Q: What is the target, and what does the first design look like?
A: The target is an anti-sigma regulatory factor (Ser/Thr protein kinase) from Streptosporangium, possibly one domain of it.
Target sequence: MYEQSLPGAPASIRGAQEWIRSVASAHHPSLTKDAGEVIGELMAIAIRRTPKDGTIHLKATTSDEGLKVEIQDPGQAFEPTGTEWAQVSTLVWSARSSGNAGGHLTEVEIRAQQATPA
Starting binder, 73 residues: MEIEFEFTPNSIYIRVRSRDREAKRAAAELLAEVLANRKGIRNVRFEFDSDDLSESFRRELEEIYERYLRERQ

Folding the sequences together gives this model.
Amino acid sequence: MYEQSLPGAPASIRGAQEWIRSVASAHHPSLTKDAGEVIGELMAIAIRRTPKDGTIHLKATTSDEGLKVEIQDPGQAFEPTGTEWAQVSTLVWSARSSGNAGGHLTEVEIRAQQATPA
Amino acid sequence: MEIEFEFTPNSIYIRVRSRDREAKRAAAELLAEVLANRKGIRNVRFEFDSDDLSESFRRELEEIYERYLRERQ
């Protein structure tokens, strides 16, 4: 399990991408590009709703199947934007998101495209 | 503004925890966008924490999914 915390500012997107690419290259090199793209989109969403001086928390969990990425922001409840999820929805195996006035937790799973014999 | 959601390779789940009209509109837009970009969705589920207008809104969401099914053919 890997953890990272970053300011809720646009400059943190590159930091998150470099961080997840380092994790992916160590465990699932074939997922490095997709993981970087996914976390970039998730960070953009979180930054838009994170108050000034807020912190975004990242967690990555590795498995034989791929990567699970969690992102938590302290943002207030607000309406989602469907277009941001459109891009994420093409890259991830699954996603879930929940939130309240205290913040949001989003979790996505990116799978190694495995030809698992039936 | 309280929406929970989950999507998997073949399903979408959306829970609308607010009776706010804006939250309902946001849920419909999210459903439409995810459907536009994922093939093979065969199960869509909705939950509503408020029951005022929930039948009308559920029908609206069902129409979005029915259009998706028709357009896949």
Every structure here, and every verdict on binding, is computed from a predicted interface and not measured in a laboratory.

Q: Round one takes the starting design as the template, the best design so far. What happens with three swaps together: E2D in the N-terminal loop, L30W in the first helix and R38S in the loop just after that helix?
A: A large predicted loss, so the template stays as it is. In the template, L30 rests against the target's W85, and R38 hydrogen-bonds to the backbone of the target's S89, V92 and W93; E2 has no steady partner. The variant has no reliably modelled placement, so its new contacts can't be read. Serine is much shorter than arginine and probably can't span the same distance, but three swaps came together and none can be blamed alone.

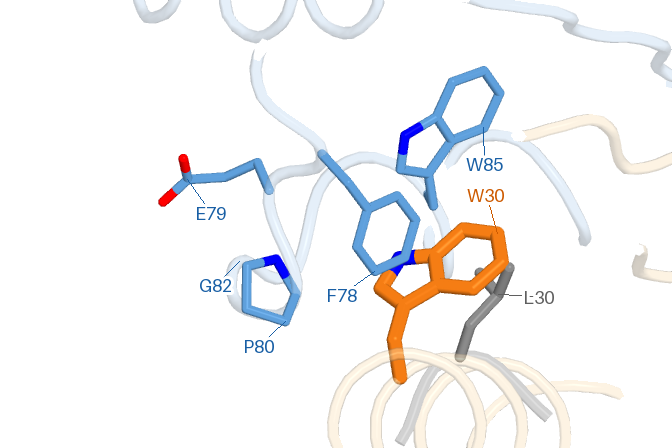
Close-up of L30W, with the old side chain gray, the new one orange, and the target's F78, E79, P80, G82 and W85 blue. Each close-up shows one of several predicted models, with close polar atoms joined by dashes; some don't hold up in repeat predictions, and the text doesn't count them.

Q: What does E33T do, on the first helix?
A: It brings a predicted gain, and T33 joins the template. The old glutamate sits against the target's G82, while the threonine reaches T83 and A86 instead. A likely reason is that a small, uncharged side chain suits these small neighbors better than a charged one. The swap was made alone, so the gain belongs to it.

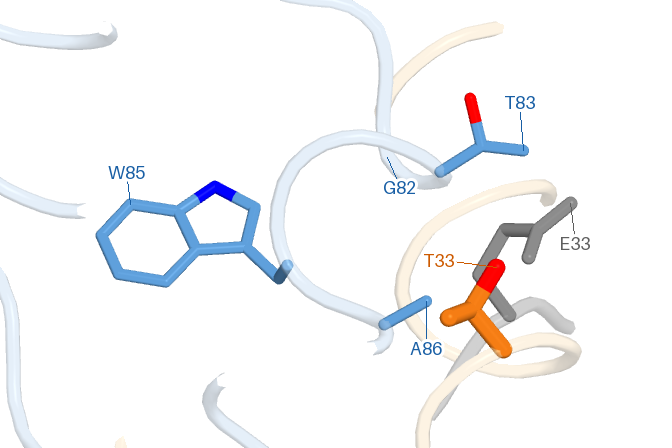
Close-up of E33T beside the target's G82, T83, W85 and A86.

Q: And R38L, in the loop after the first helix?
A: A large predicted loss; R38 is kept. The arginine's side chain hydrogen-bonds to the backbone of the target's S89, V92 and W93. Leucine keeps only a faint touch on S89. Its side chain is greasy and can't hydrogen-bond, which probably explains the fall. As the only swap in this round, it is the cleanest test of position 38.

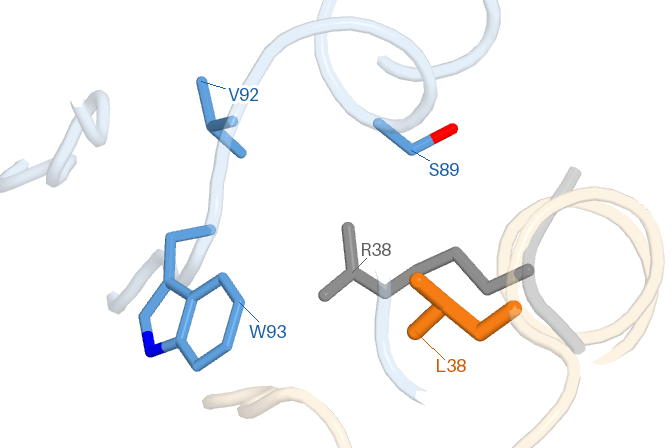
Close-up of R38L beside the target's S89, V92 and W93.

Q: What if position 38 becomes aromatic, with R38F, while E4N changes the first strand?
A: Again a large predicted loss, and neither swap is kept. The template's E4 lies against the target's S98, and its R38 holds the same three backbone hydrogen bonds. The variant's placement isn't modelled reliably, so its contacts are unknown. Phenylalanine, like leucine, has no side-chain group to replace those bonds, which may be the cause, though E4N could share in it.

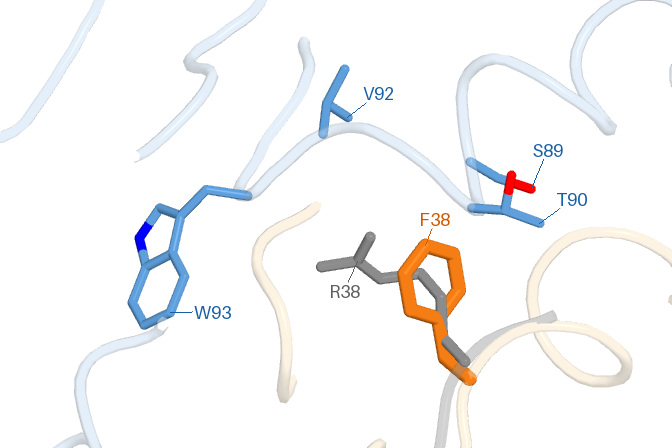
Close-up of R38F, laid onto the earlier design's pose, beside the target's S89, T90, V92 and W93.

Q: Next come M1S, at the very start of the chain, and E22R, near the start of the first helix. How does the pair fare?
A: A predicted gain, and both swaps enter the template. M1 only grazes the target's E79; S1 settles against G99. E22 has no steady partner, whereas R22 lies against F78, perhaps because a long, positively charged side chain can rest on an aromatic ring. The binder's unchanged E29 also picks up G82. The two swaps came together, so the gain can't be divided between them.

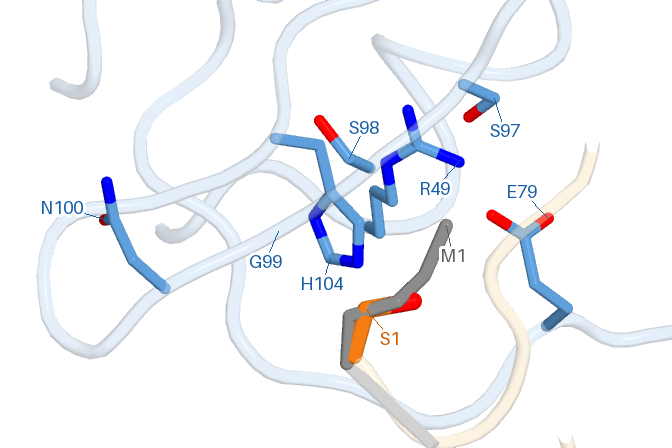
Close-up of M1S beside the target's R49, E79, S97, S98, G99, N100 and H104.

Q: Does E4Q, in the first strand, matter?
A: No predicted change, so E4 stays. Both side chains rest against the target's S98. Glutamine is nearly the same size as glutamate but uncharged, so the negative charge seems to count for little here.

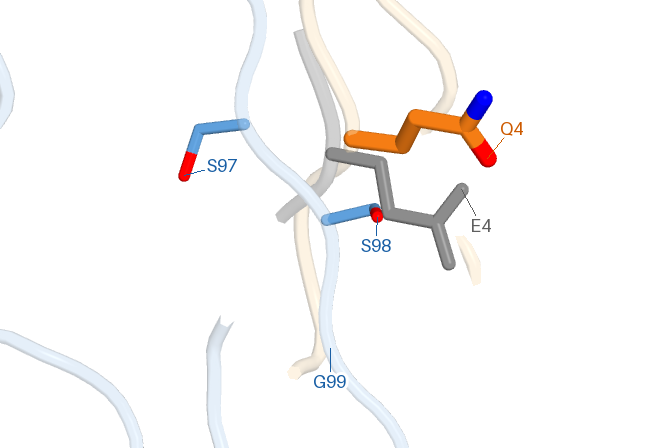
Close-up of E4Q beside the target's S97, S98 and G99.

Q: What about a smaller residue at the same place, E4A, together with V34I in the first helix?
A: Once more, no predicted change, and the template is untouched. A4 still meets the target's S98, and residue 34 only skims S89 before and after. Elsewhere, the binder's F7 gains S94, while N37 loses hydrogen bonds to S89 and to the backbone of A86. These shifts may offset each other, but the contacts don't settle it.

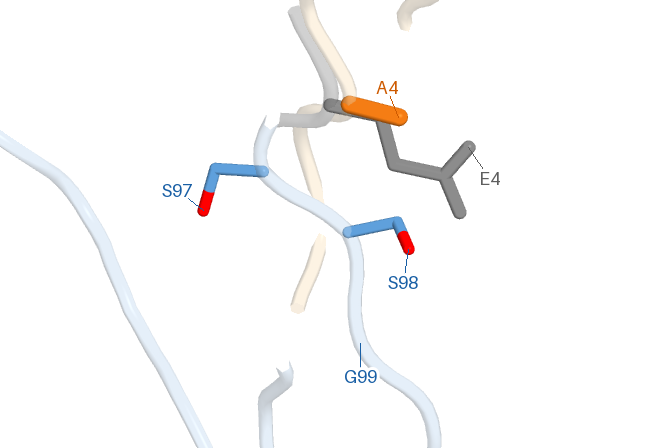
Close-up of E4A beside the target's S97, S98 and G99.

Q: Can a large aromatic help near the N-terminus, as E2Y?
A: The predicted binding is level with the template, which keeps E2. In the template, E2 now sits against the target's F78; Y2 moves to the neighboring A77 and E79. One set of loop contacts replaces another, and the bigger ring earns nothing visible.

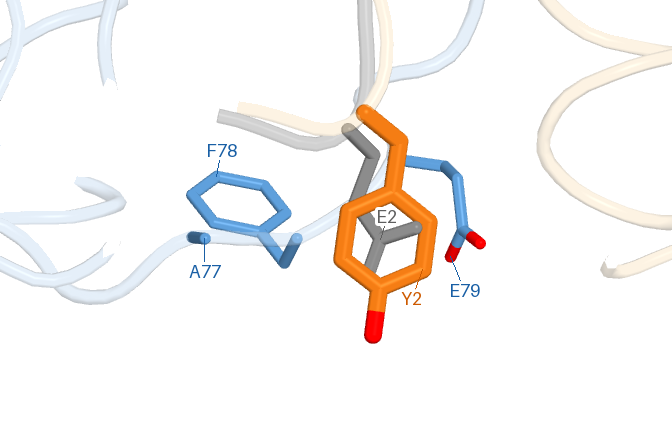
Close-up of E2Y beside the target's A77, F78 and E79.

Q: What do E2P in the N-terminal loop, L30I in the first helix and Y65F in the second helix do together?
A: They bring a predicted gain, and all three join the template. P2 keeps the contact with the target's F78, I30 trades W85 for G82, and residue 65 has no steady partner in either form. The binder's S1 gives up G99 but hydrogen-bonds to H104, the side chain of E4 hydrogen-bonds to the backbone of G99, and F7 now reaches W85. N37 loses its hydrogen bond to the backbone of A86. Those new contacts may underlie the gain, but no single swap can claim it.

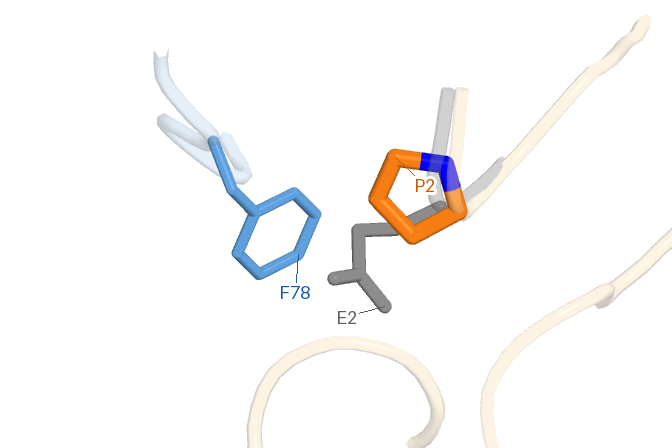
Close-up of E2P beside the target's F78.

Q: How do E60R and R72N, both in the second helix, compare with this template?
A: They make no predicted difference, and neither is adopted. None of the four side chains, old or new, has a steady contact with the target. Even reversing a charge at position 60 passes unnoticed, as one might expect away from the interface.

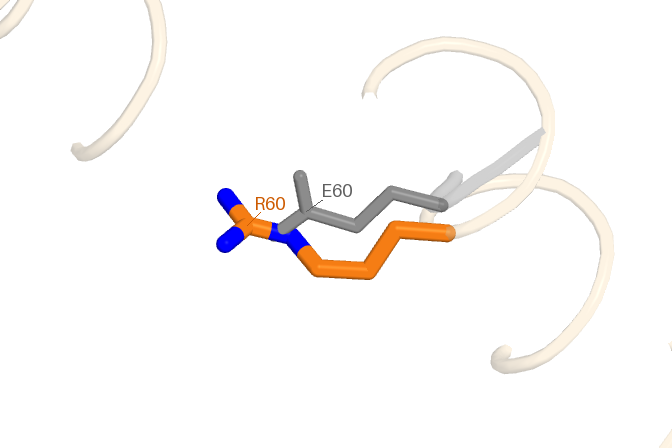
Close-up of E60R, where no target residue is close enough to be drawn.

Q: What follows from P2M in the N-terminal loop, R22I in the first helix and R38S in the loop after it?
A: A predicted loss, so P2, R22 and R38 all remain. M2 leaves the target's F78 for E79, where its backbone also forms a hydrogen bond. I22 loses the contact with F78, and S38 loses every contact that R38 made with S89, V92 and W93. The short serine probably can't reach that backbone, but the other two swaps may contribute.

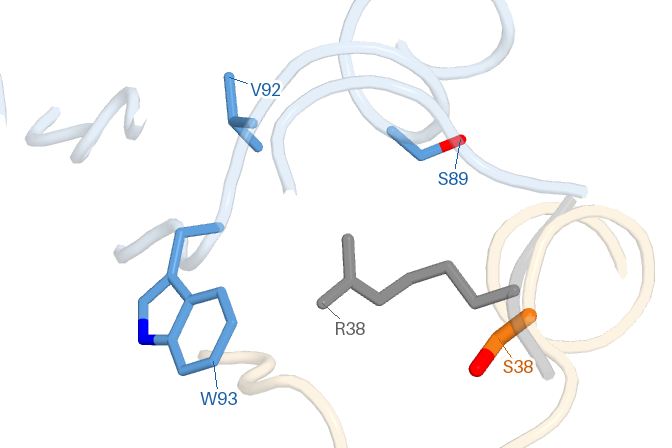
Close-up of R38S beside the target's S89, V92 and W93.

Q: Do two glycines matter: R19G in the loop before the first helix and A36G within that helix?
A: No predicted change, and the template stands. Neither position has a steady target contact before or after. The binder's N37 regains a hydrogen bond to the backbone of the target's A86, yet the prediction doesn't move. Glycine can loosen a helix, but no cost shows here.

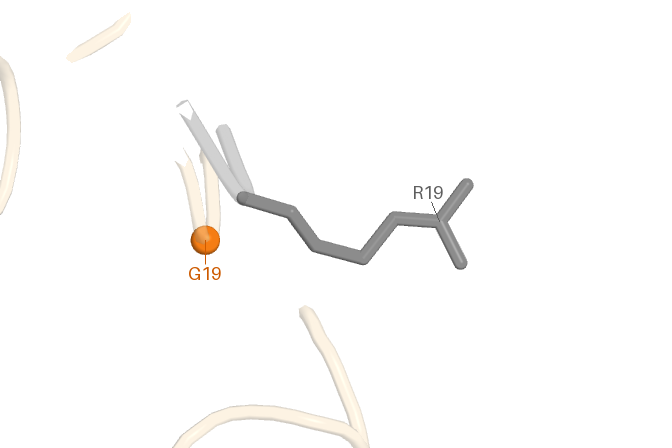
Close-up of R19G, where no target residue is close enough to be drawn.

Q: Now E4D and F5W in the first strand are joined by R38Y in the loop after the first helix. With what result?
A: A large predicted loss; none of the three is kept. D4 keeps both the S98 contact and the hydrogen bond to the backbone of the target's G99. W5 holds W85 and S97 and adds A95 and R96. Y38 still bonds to the backbone of S89 and V92 but loses W93, and the binder's F7 loses W85. The larger ring at position 5 or the incomplete replacement at 38 could be at fault; the round can't separate them.

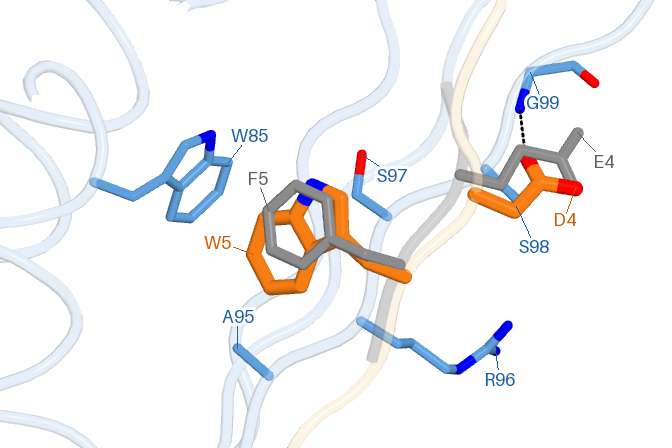
Close-up of F5W and E4D beside the target's W85, A95, R96, S97, S98 and G99.

Q: What about L31Q, in the first helix?
A: It leaves the prediction where it was, and L31 stays. Neither residue has a steady target contact. The binder's T33 gains a hydrogen bond to the backbone of the target's G82, without any visible benefit.

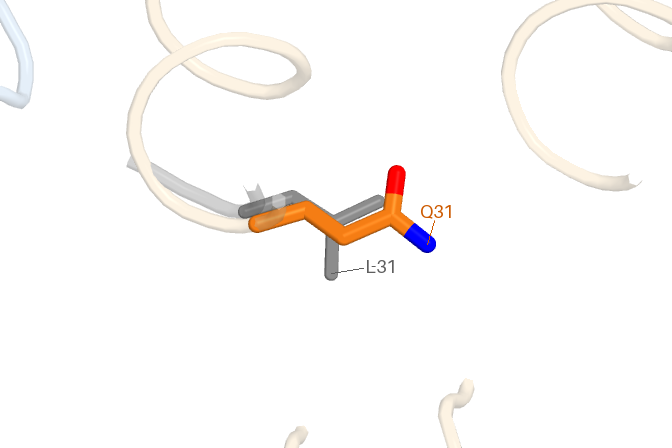
Close-up of L31Q, where no target residue is close enough to be drawn.

Q: And L53I, in a loop further along the chain?
A: No predicted change, so the template keeps L53. The position has no steady target contact in either form, and the two side chains are alike in size and greasiness.

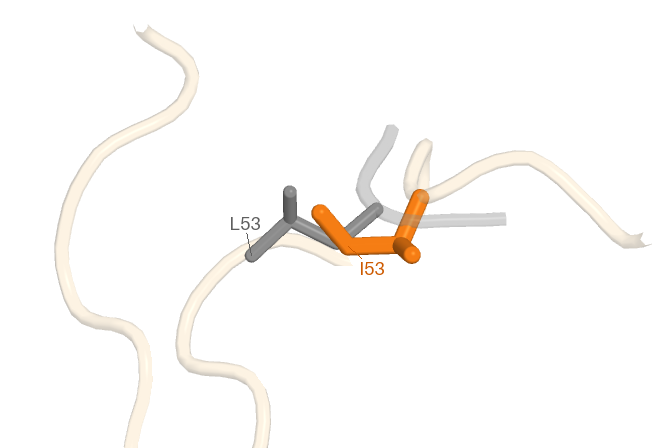
Close-up of L53I, where no target residue is close enough to be drawn.

Q: Does E29Q, in the first helix, shift anything?
A: Not in the prediction, and E29 is retained. The glutamate's side chain hydrogen-bonds to the backbone of the target's G82 and rests against it; glutamine makes only slight contact with T81 and G82. The contacts weaken but the outcome doesn't follow, so this bond seems to carry little weight.

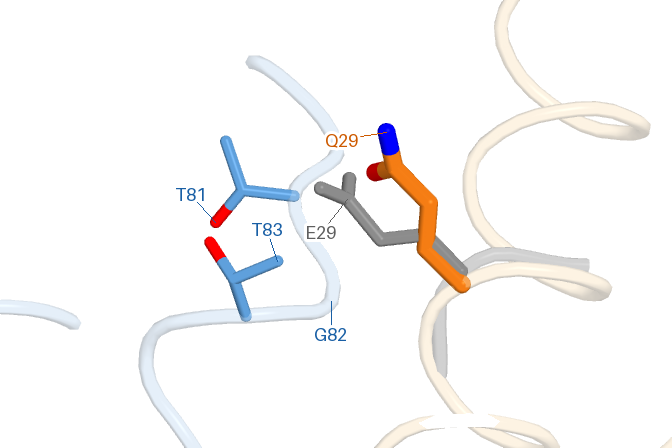
Close-up of E29Q beside the target's T81, G82 and T83.

Q: How does a bulky T33W fare, with V34T beside it in the first helix and R38F in the loop that follows?
A: A large predicted loss, and all three swaps are dropped. W33 touches more of the target, adding G82 and W85 to A86. But F38 only brushes S89, V92 and W93, with no hydrogen bonds, and T34 loses a slight contact with S89. The binder's S1 and E4 also lose their hydrogen bonds to H104 and G99, and N37 leaves T90. Losing the arginine is a likely part of the cause, though the bulk of W33 may add to it.

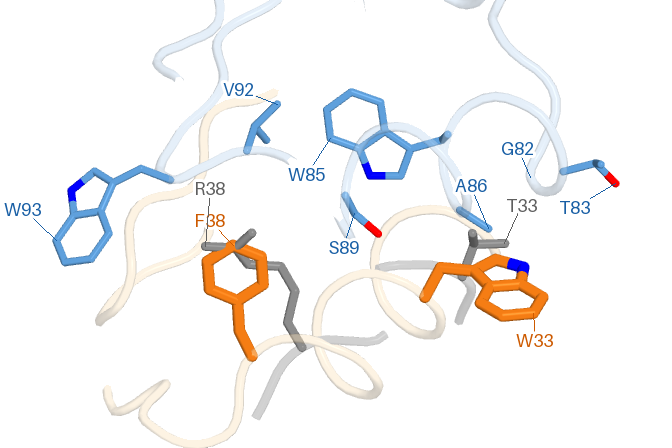
Close-up of T33W and R38F beside the target's G82, T83, W85, A86, S89, V92 and W93.

Q: What happens with E6A and F7P in the first strand and V34F in the first helix?
A: A large predicted loss, and the template is unchanged. In it, E6 lies against the target's R96, while F7 covers W85, S89, V92, S94 and A95 and pairs backbone to backbone with A95. The variant has no dependable modelled placement. Proline lacks the backbone hydrogen that strand pairing often uses, so F7P is a plausible cause, but the other two swaps are not cleared.

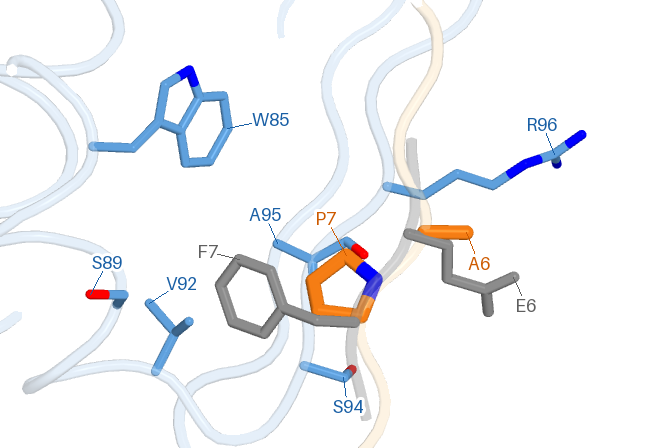
Close-up of F7P and E6A, laid onto the earlier design's pose, beside the target's W85, S89, V92, S94, A95 and R96.

Q: Which design ends up best?
A: The one carrying M1S, E2P, E22R, L30I, E33T and Y65F, with a large predicted gain over the start.
Final binder: SPIEFEFTPNSIYIRVRSRDRRAKRAAAEILATVLANRKGIRNVRFEFDSDDLSESFRRELEEIFERYLRERQ

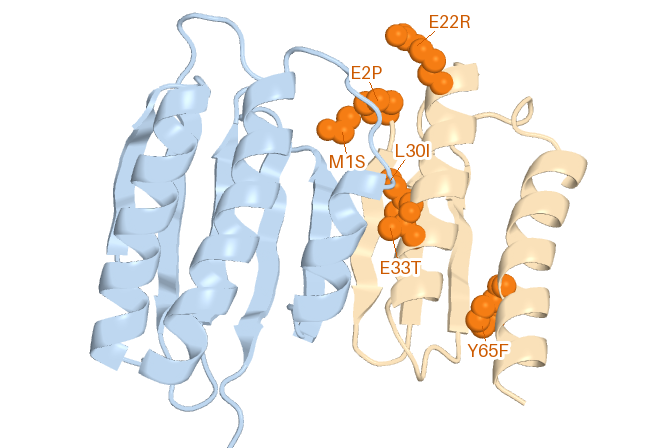
The whole final complex, with the target pale blue, the binder pale orange, and the side chains that differ from the start as orange spheres.

Q: What does this target want from a binder?
A: The predictions favor arginine at position 38, to hydrogen-bond to the backbone of the target's S89, V92 and W93. Leucine alone costs a great deal, and every round with serine, phenylalanine or tyrosine there also loses, though always alongside other swaps. They favor a small, uncharged threonine at 33, near A86; tryptophan there appears only in a losing mixture.

The first strand seems to carry much of the interface through F5 and F7, which pair with the backbone of S97 and A95 and cover W85 and its neighbors. It is safest to keep both aromatics and avoid proline at 7, although no round tests either position alone. Position 4 is forgiving: glutamine is neutral there, and so is alanine in a pair.

Near F78, proline at 2 and arginine at 22 belong to the best design, but their separate worth is unproven. Positions without steady target contact, such as 31 and 53, offer little to gain. And more contact is not by itself a better prediction, as the rounds with W5 and W33 show.